Scientist: The target is a DUF3060 domain-containing protein from bacteria. Our 77-residue minibinder covers a face of it made mostly of strands and loops, plus a short helical stretch. Here are the starting sequences.
Target: MRTRTTSLIAAAALAASTLLMAPATTAQADERSCRSSLGAITVDNLRVPSGATCTLNGTRVKGTVVVAGGATLRATAVNVVGNVQAEGHRHVQLDRSTVGGSVQLKQGGTATLRSNRVTGDIQLFTNRGTETVSSNRVNGNLQCKENSPAPTGGSNVVQGNKEDQCKRL
Starting binder: MTLTLEFPATITKDELAAELREDAPELPDSLIDIIRRQFSFMLLGSHVYAVAGGKRYVARMRREGDIKRLTIEITDD

The predicted pose of the binder on its target:
Amino acid sequence: MRTRTTSLIAAAALAASTLLMAPATTAQADERSCRSSLGAITVDNLRVPSGATCTLNGTRVKGTVVVAGGATLRATAVNVVGNVQAEGHRHVQLDRSTVGGSVQLKQGGTATLRSNRVTGDIQLFTNRGTETVSSNRVNGNLQCKENSPAPTGGSNVVQGNKEDQCKRL
Amino acid sequence: MTLTLEFPATITKDELAAELREDAPELPDSLIDIIRRQFSFMLLGSHVYAVAGGKRYVARMRREGDIKRLTIEITDD
Repeated sequence: MRTRTTSLIAAAALAASTLLMAPATTAQADERSCRSSLGAITVDNLRVPSGATCTLNGTRVKGTVVVAGGATLRATAVNVVGNVQAEGHRHVQLDRSTVGGSVQLKQGGTATLRSNRVTGDIQLFTNRGTETVSSNRVNGNLQCKENSPAPTGGSNVVQGNKEDQCKRL
Repeated sequence: MTLTLEFPATITKDELAAELREDAPELPDSLIDIIRRQFSFMLLGSHVYAVAGGKRYVARMRREGDIKRLTIEITDD
């Protein structure tokens, strides 16, 4: 009777044990997921998960707001100490808000940025939807590249440069 | 406190996150995830901001020839 040297089963068992010991990588206590509405509370970091819609009214974010692929942010009168950042997003609305870092929208859909104060830059890169940028105060640059259609709006006060597609806004 | 780490200039965002978890396990997972998500903007000169465990993190990346240097400033929140 041939001994079935089941070394292959032992190797598979080791691989399975390694997978079970994989560290938890996604559920962070300091990042708040938002799929609905938040009022005037304070959170550390905020994420709008893929495909979700998050509405913020008066919310304070001590770190960064991240808008995931296919997601929508509607923020009014918020204070974000860090960045508002989106890649592959469906929509970003930011109204009458303060951003201590930059507003960074890349490879996404539509956006409306009205009456905000941004200490860093506003950066709109390679977006494929209507973008309106109006009456913002920007300490850095207003940069708009490769968007189709080109962003519209106006009356922005920019301490740095109004660049590329946003030169006249 | 300032933490400085160096990587090959060819590093990808997934490789960076994996190396941060291995080489700097004291960093919170939320910061590492934010760095990974903002990798392309960091290459354009943007800073990454995060708050975790009562601390504030400001990260930036700079290409210096064949390396990328990640600098993380850590202060009380």
What does that surface offer?

Colleague: Mostly charge and polarity. The target shows acids at Asp30, Glu31 and Asp44, bases at Arg47, Lys62 and Lys106, and amides at Asn45, Asn83, Gln85 and Gln104. Val66 and Phe125 are among its few greasy spots. The binder meets it mainly with its second helix and second strand. Everything here, structures and outcomes alike, is a model's prediction; no experiment has tested any of it.

Scientist: First step: Gln38Lys, on helix 2. Gln38 hydrogen-bonds to target Asn83 and Gln85 and packs against Gln85. Is the mutant a stronger binder than the running best, or a weaker one?

Colleague: A much weaker one, by prediction, so the starting design remains the running best. The model finds no placement it trusts for the mutant, so Lys38's contacts can't be read. A likely reason is that lysine lacks the amide that suits this amide-rich patch.

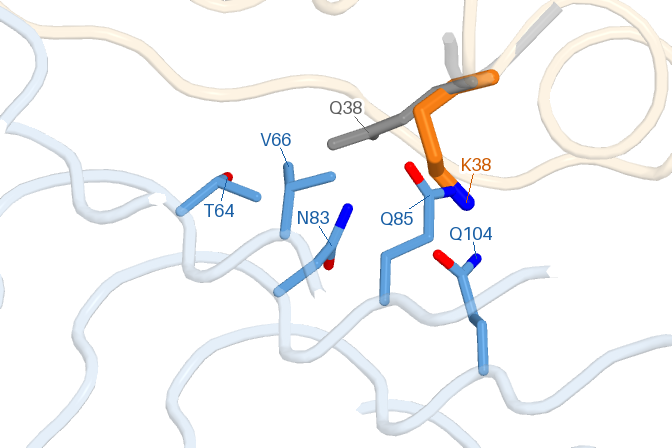
Gln38Lys laid onto the earlier design's pose, with the old side chain in gray, the new one in orange and target residues including Asn83, Gln85 and Gln104 in blue. These views use one predicted model apiece and draw its polar contacts as dashes; the description keeps to bonds found in a majority of the models.

Scientist: Next, Phe41Tyr, also on helix 2. Phe41 packs on target Gln104 and Lys106. Would the mutation hurt the binder's grip?

Colleague: Yes, the predicted binding weakens greatly, and the running best stands. Tyr41 has no reliable modelled position either. The two side chains differ only by a hydroxyl, so perhaps that added polar group is poorly accommodated here.

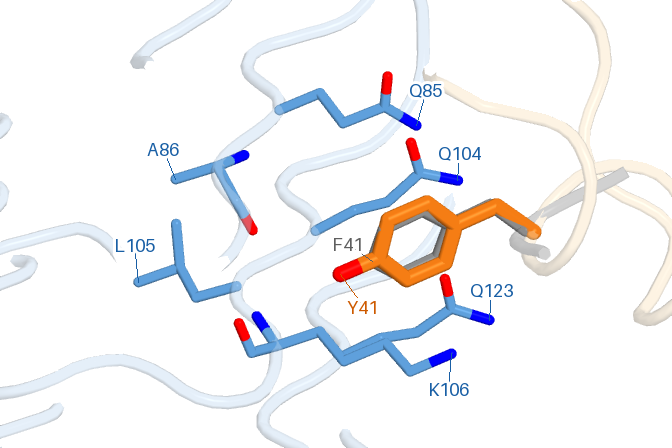
Phe41Tyr laid onto the earlier design's pose, with target residues including Gln104, Lys106 and Gln123.

Scientist: Now Tyr49His, on strand 2. Tyr49 packs on target Gly82 and Asn83, and its backbone hydrogen-bonds to Thr64. Increased, decreased or unchanged binding?

Colleague: Decreased, the model says, though not as drastically as in the first two steps. The running best is kept. His49's contacts are too uncertain to list. Histidine has a smaller ring and no phenol hydroxyl, which may cost it some of tyrosine's fit.

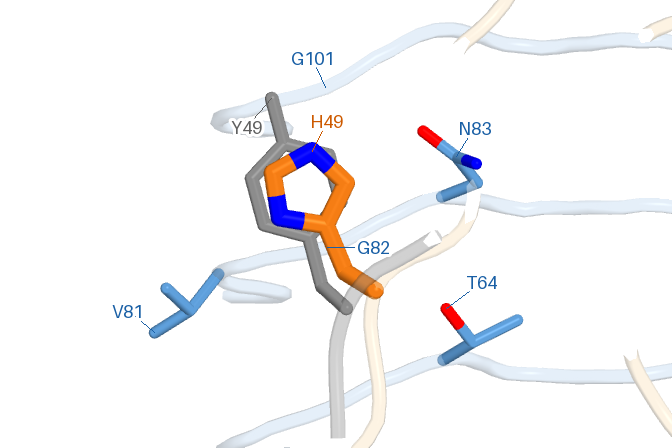
Tyr49His, with target residues including Thr64, Gly82 and Asn83.

Scientist: The next step pairs Ile34Val + Tyr49Leu. Ile34, on helix 2, packs on target Asn45; Tyr49 is as before. Is this predicted to be the better binder?

Colleague: No, it's predicted to be far worse, and the running best doesn't change. Neither new side chain is placed with confidence. Both mutations trim bulk, and leucine also removes the aromatic ring, but the pair can't tell us which change matters more.

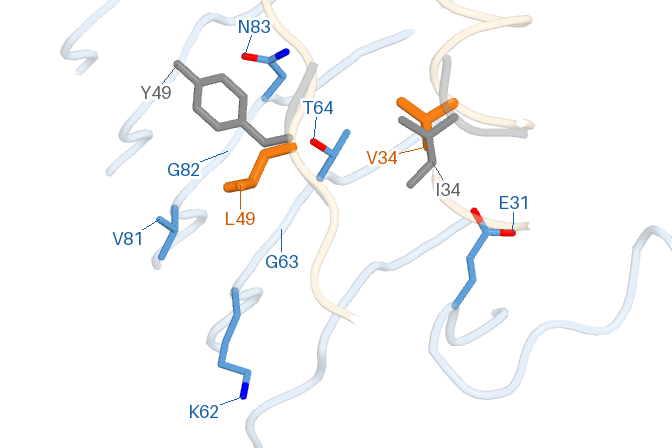
Ile34Val + Tyr49Leu laid onto the earlier design's pose, with target residues including Glu31, Thr64, Gly82 and Asn83.

Scientist: Back to helix 2 with Gln38Tyr. The glutamine still has its hydrogen bonds to Asn83 and Gln85. Would you expect tyrosine to loosen the hold?

Colleague: Yes, and by a lot in the predictions; the running best stays put. No dependable contacts emerge for Tyr38. Like lysine, tyrosine gives up the amide, and it also brings a bulky ring, so a poor fit is plausible.

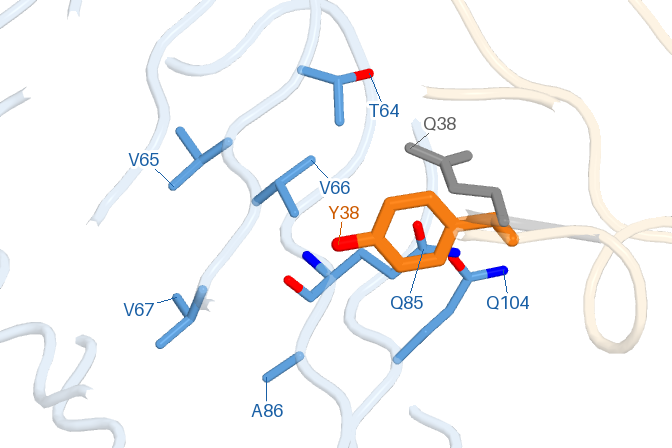
Gln38Tyr laid onto the earlier design's pose, with target residues including Val66, Gln85 and Gln104.

Scientist: Arg56Asn, on strand 3. Arg56's side chain hydrogen-bonds to the backbone of target Lys62. Stronger or weaker?

Colleague: Much weaker, as modelled, so the running best holds its place. Asn56 can't be positioned confidently. Asparagine can still hydrogen-bond, but it is much shorter, so it may not reach.

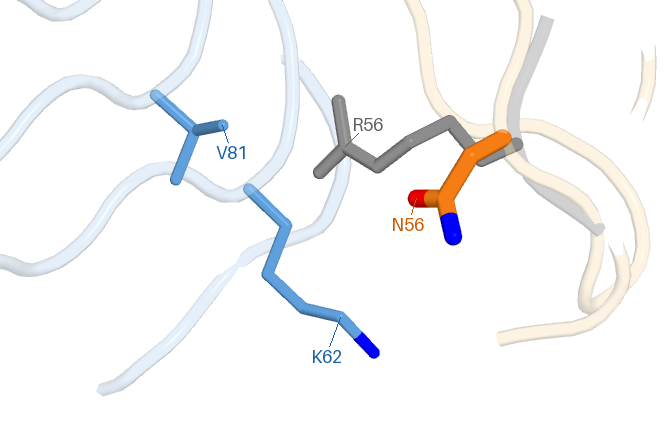
Arg56Asn, with target residues Lys62 and Val81.

Scientist: Arg37Lys, on helix 2. Arg37 forms a salt bridge with target Glu31, though it also sits near the like-charged Arg47. Does lysine hurt the grip?

Colleague: Yes, severely, according to the model, and the running best is retained. Lys37's contacts are unresolved. Since lysine keeps the positive charge, charge alone is probably not enough; the shape of arginine's head group may matter too.

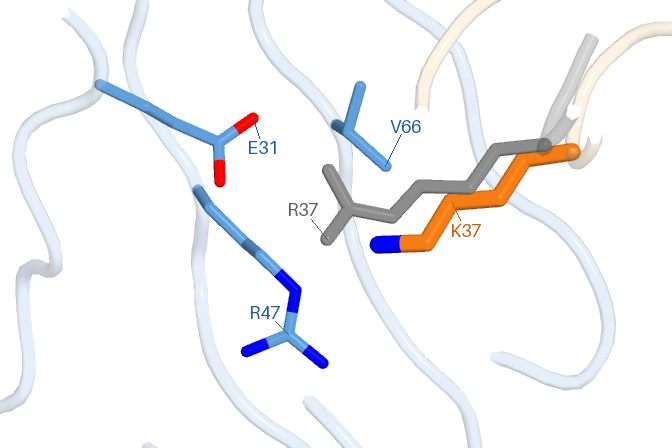
Arg37Lys laid onto the earlier design's pose, with target residues Glu31, Arg47 and Val66.

Scientist: A pair on neighboring strands: Tyr49Asn + Arg56Trp. We've covered what both old residues touch. How would you classify the effect?

Colleague: Decreased, with a large predicted drop. The running best is unchanged, and neither new residue settles into a credible position. The pair discards both the tyrosine ring and the arginine's charged, hydrogen-bonding group, and nothing here separates the two losses.

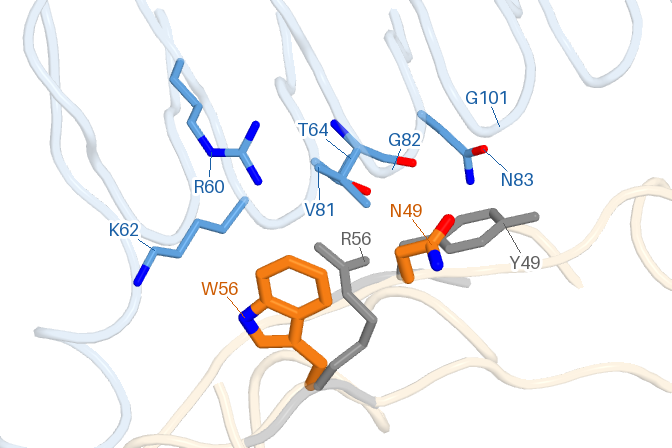
Tyr49Asn + Arg56Trp, with target residues including Lys62, Thr64, Gly82 and Asn83.

Scientist: Ala52Ser, on strand 2. Ala52 packs on target Asp30. Is serine predicted to be the better binder?

Colleague: Yes, predicted better, and it becomes the new running best. Ser52 keeps the packing on Asp30 and adds a hydrogen bond to it. A small hydroxyl beside an acid is a sensible match, and likely the reason.

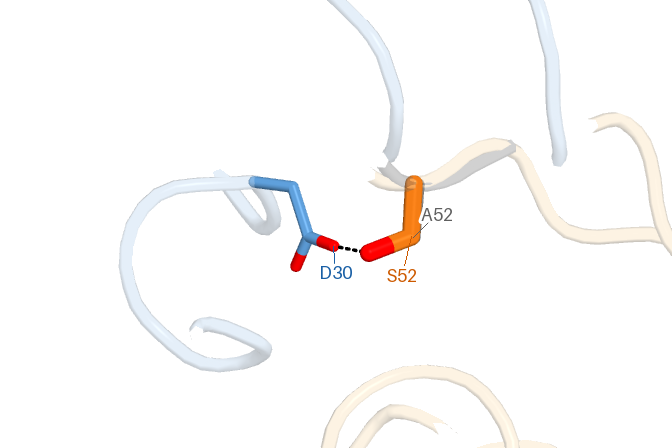
Ala52Ser, with the old binder laid onto the new pose and target residue Asp30.

Scientist: Building on that, Ala50Phe, on the same strand. Ala50 makes only slight contact with target Asn45 and Gly63. Would such a large side chain loosen the hold?

Colleague: No, the model has it tightening, so Phe50 is carried forward. It packs on target Asp30, Glu31 and Asn45. The binder also shifts: binder Ser30 now hydrogen-bonds to and packs on Glu31, and Ile34 reaches Val66, while Arg37 loses its salt bridge and Gln38 its bond to Asn83. The extra packing area probably outweighs those losses.

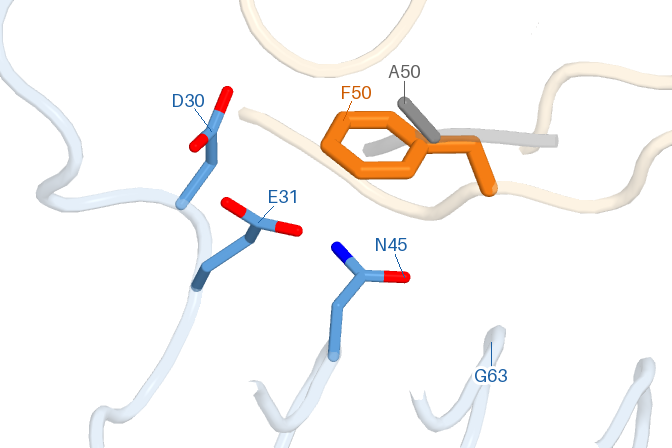
Ala50Phe, with target residues Asp30, Glu31, Asn45 and Gly63.

Scientist: Gln38 has now lost that bond and is listed only as packing on Gln85. So does Gln38Leu give a stronger binder or a weaker one?

Colleague: Weaker, and far so by prediction; Leu38 is not kept. It still packs on Gln85, but the pose moves, and Ser30 and Phe50 lose their contacts with Glu31. Leucine can't hydrogen-bond, which may suit this polar patch badly.

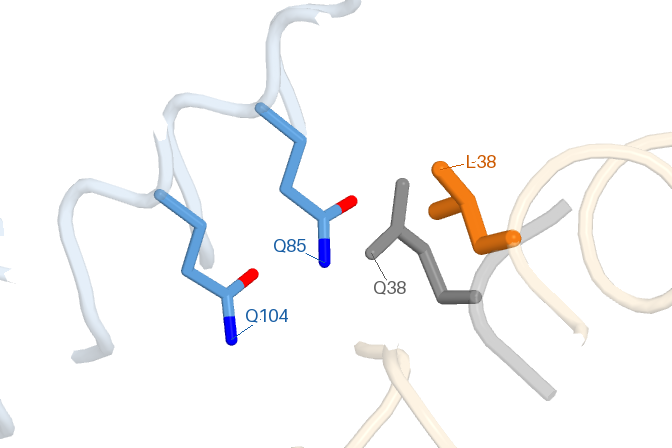
Gln38Leu, with target residues Gln85 and Gln104.

Scientist: Glu22Asp, on helix 1. Glu22 has no steady contact with the target. Would this hurt the grip?

Colleague: No, the predicted grip improves, and Asp22 joins the running best. The contacts don't explain it: Asp22 touches nothing steadily either, and the model even drops Ser30's hydrogen bond to target Asp30 and Phe50's packing on Glu31.

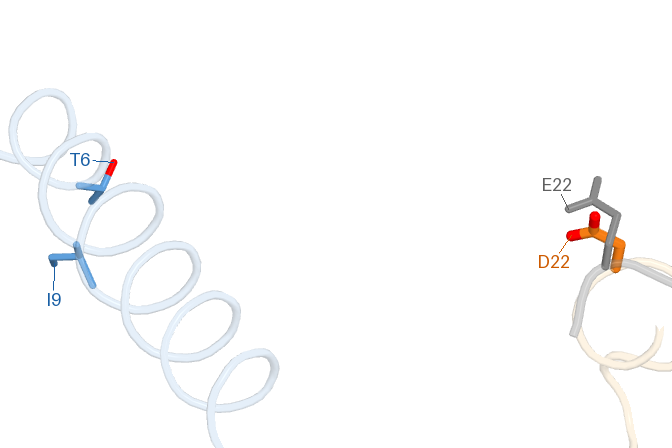
Glu22Asp, with target residues Thr6 and Ile9.

Scientist: Tyr49Phe, then, which removes just the hydroxyl. Tyr49 still packs on Gly82 and Asn83, with its backbone bonded to Thr64. Increased, decreased or unchanged?

Colleague: Decreased, and strongly, in the model's view, so tyrosine stays in the running best. Yet Phe49 keeps all those contacts, and Phe50 even regains Glu31. The contacts don't account for the drop; the missing hydroxyl is the obvious suspect.

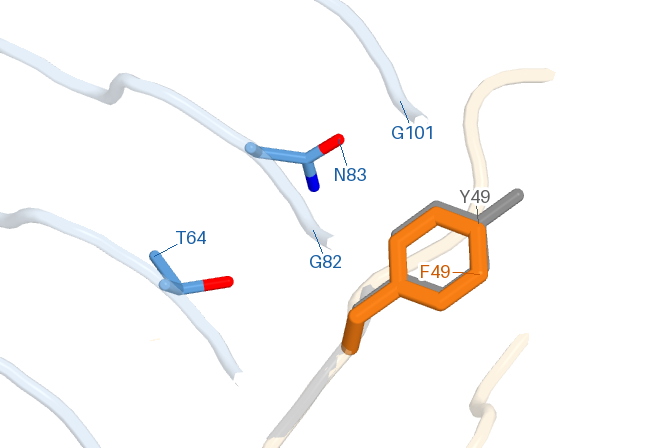
Tyr49Phe, with the old binder laid onto the new pose and target residues Thr64, Gly82, Asn83 and Gly101.

Scientist: Ser30Met, on helix 2. The binder's Ser30 hydrogen-bonds to the backbone of target Ala27 and packs on target Asp30 and Glu31. Is methionine the better binder here?

Colleague: No, it's predicted to be much worse, and the running best keeps its serine. Met30 has no trustworthy placement. Methionine is larger and has no hydroxyl, a likely handicap beside two acids.

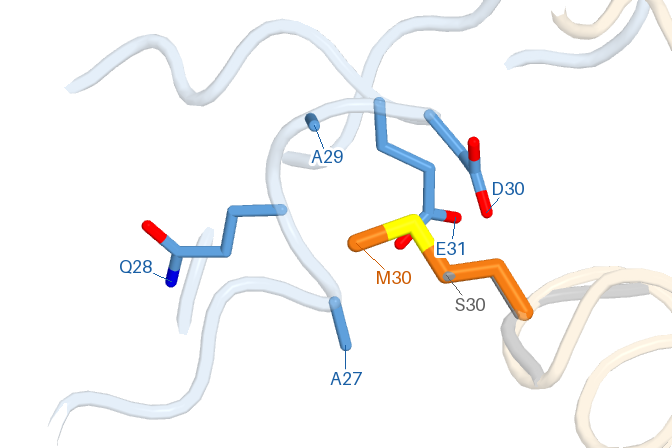
Ser30Met laid onto the earlier design's pose, with target residues including Ala27, Asp30 and Glu31.

Scientist: Another pair: Ile34Phe + Arg63Lys. Ile34 packs on target Val66, while Arg63, on strand 3, has no steady contact. Does the hold loosen?

Colleague: No, it tightens considerably, by prediction, and the pair becomes the new running best. Phe34 packs on Glu31, Thr64 and Val66; Lys63 still touches nothing steadily. In the shifted pose, Arg37 regains its salt bridge with Glu31 and Gln38 a hydrogen bond to Gln85, though Phe41 loses its packing on Gln123 and Phe125. Phe34's broader packing is the likelier source, but the mutations weren't separated.

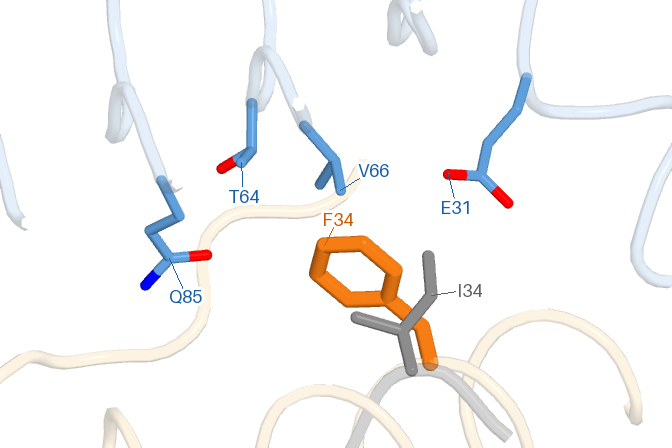
Ile34Phe, with the old binder laid onto the new pose and target residues Glu31, Thr64, Val66 and Gln85.

Scientist: Ser40Gln + Glu73Asp. Ser40, on helix 2, hydrogen-bonds to target Lys106; Glu73, on strand 4, has no steady contact. Stronger or weaker?

Colleague: Weaker, the model predicts, though not dramatically, so the pair is set aside. Gln40 loses the bond to Lys106 and finds no steady partner, and Asp73 has none either. Phe34 also loses Glu31, and Phe41 loses Ala86 and its backbone bond to Gln104. Glutamine's extra size may disturb the fit, but the pairing leaves that open.

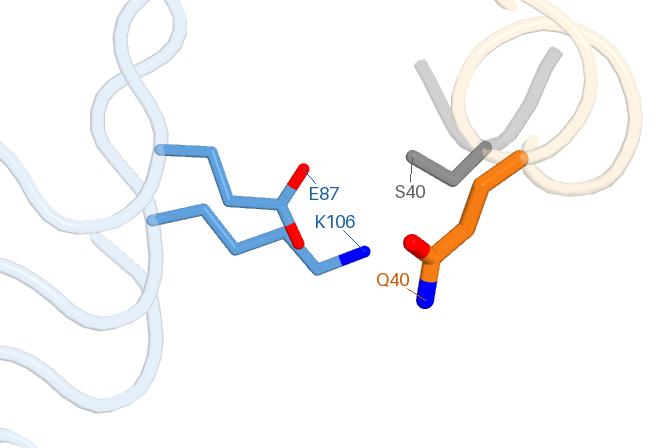
Ser40Gln, with target residues Glu87 and Lys106.

Scientist: So which design is the overall best?

Colleague: The one from the Ile34Phe + Arg63Lys step. It carries Glu22Asp, Ile34Phe, Ala50Phe, Ala52Ser and Arg63Lys, and is predicted to bind far better than the start.
Final binder: MTLTLEFPATITKDELAAELRDDAPELPDSLIDFIRRQFSFMLLGSHVYFVSGGKRYVARMRKEGDIKRLTIEITDD

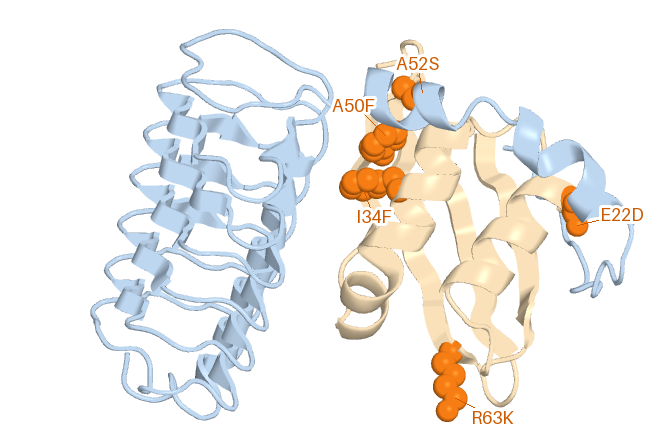
The whole final complex, with the target in pale blue, the binder in pale orange and the side chains that differ from the start as orange spheres.

Scientist: What does this target want from a binder?

Colleague: The predictions favor aromatic bulk in specific places. Phe50 packs across Asp30, Glu31 and Asn45, and Phe34 probably helps over Glu31, Thr64 and Val66, though it arrived with Arg63Lys. Position 41 favors phenylalanine over tyrosine, while position 49 favors tyrosine over phenylalanine, so a single hydroxyl can matter either way.

Near the target's acids, small hydroxyls do well: keep Ser30 and Ser52. Keep Arg37 facing Glu31 and Arg56 at the Lys62 backbone, since the shorter asparagine and even the like-charged lysine fare badly in their places. Keep Gln38 by Gln85; lysine, tyrosine and leucine are all predicted to be far worse. Ser40 by Lys106 looks worth keeping, with less certainty, because its only test was paired.

What to avoid is swapping these polar contacts for grease, or assuming a similar side chain will do. And Glu22Asp is a reminder that a predicted gain can come with no contact to explain it.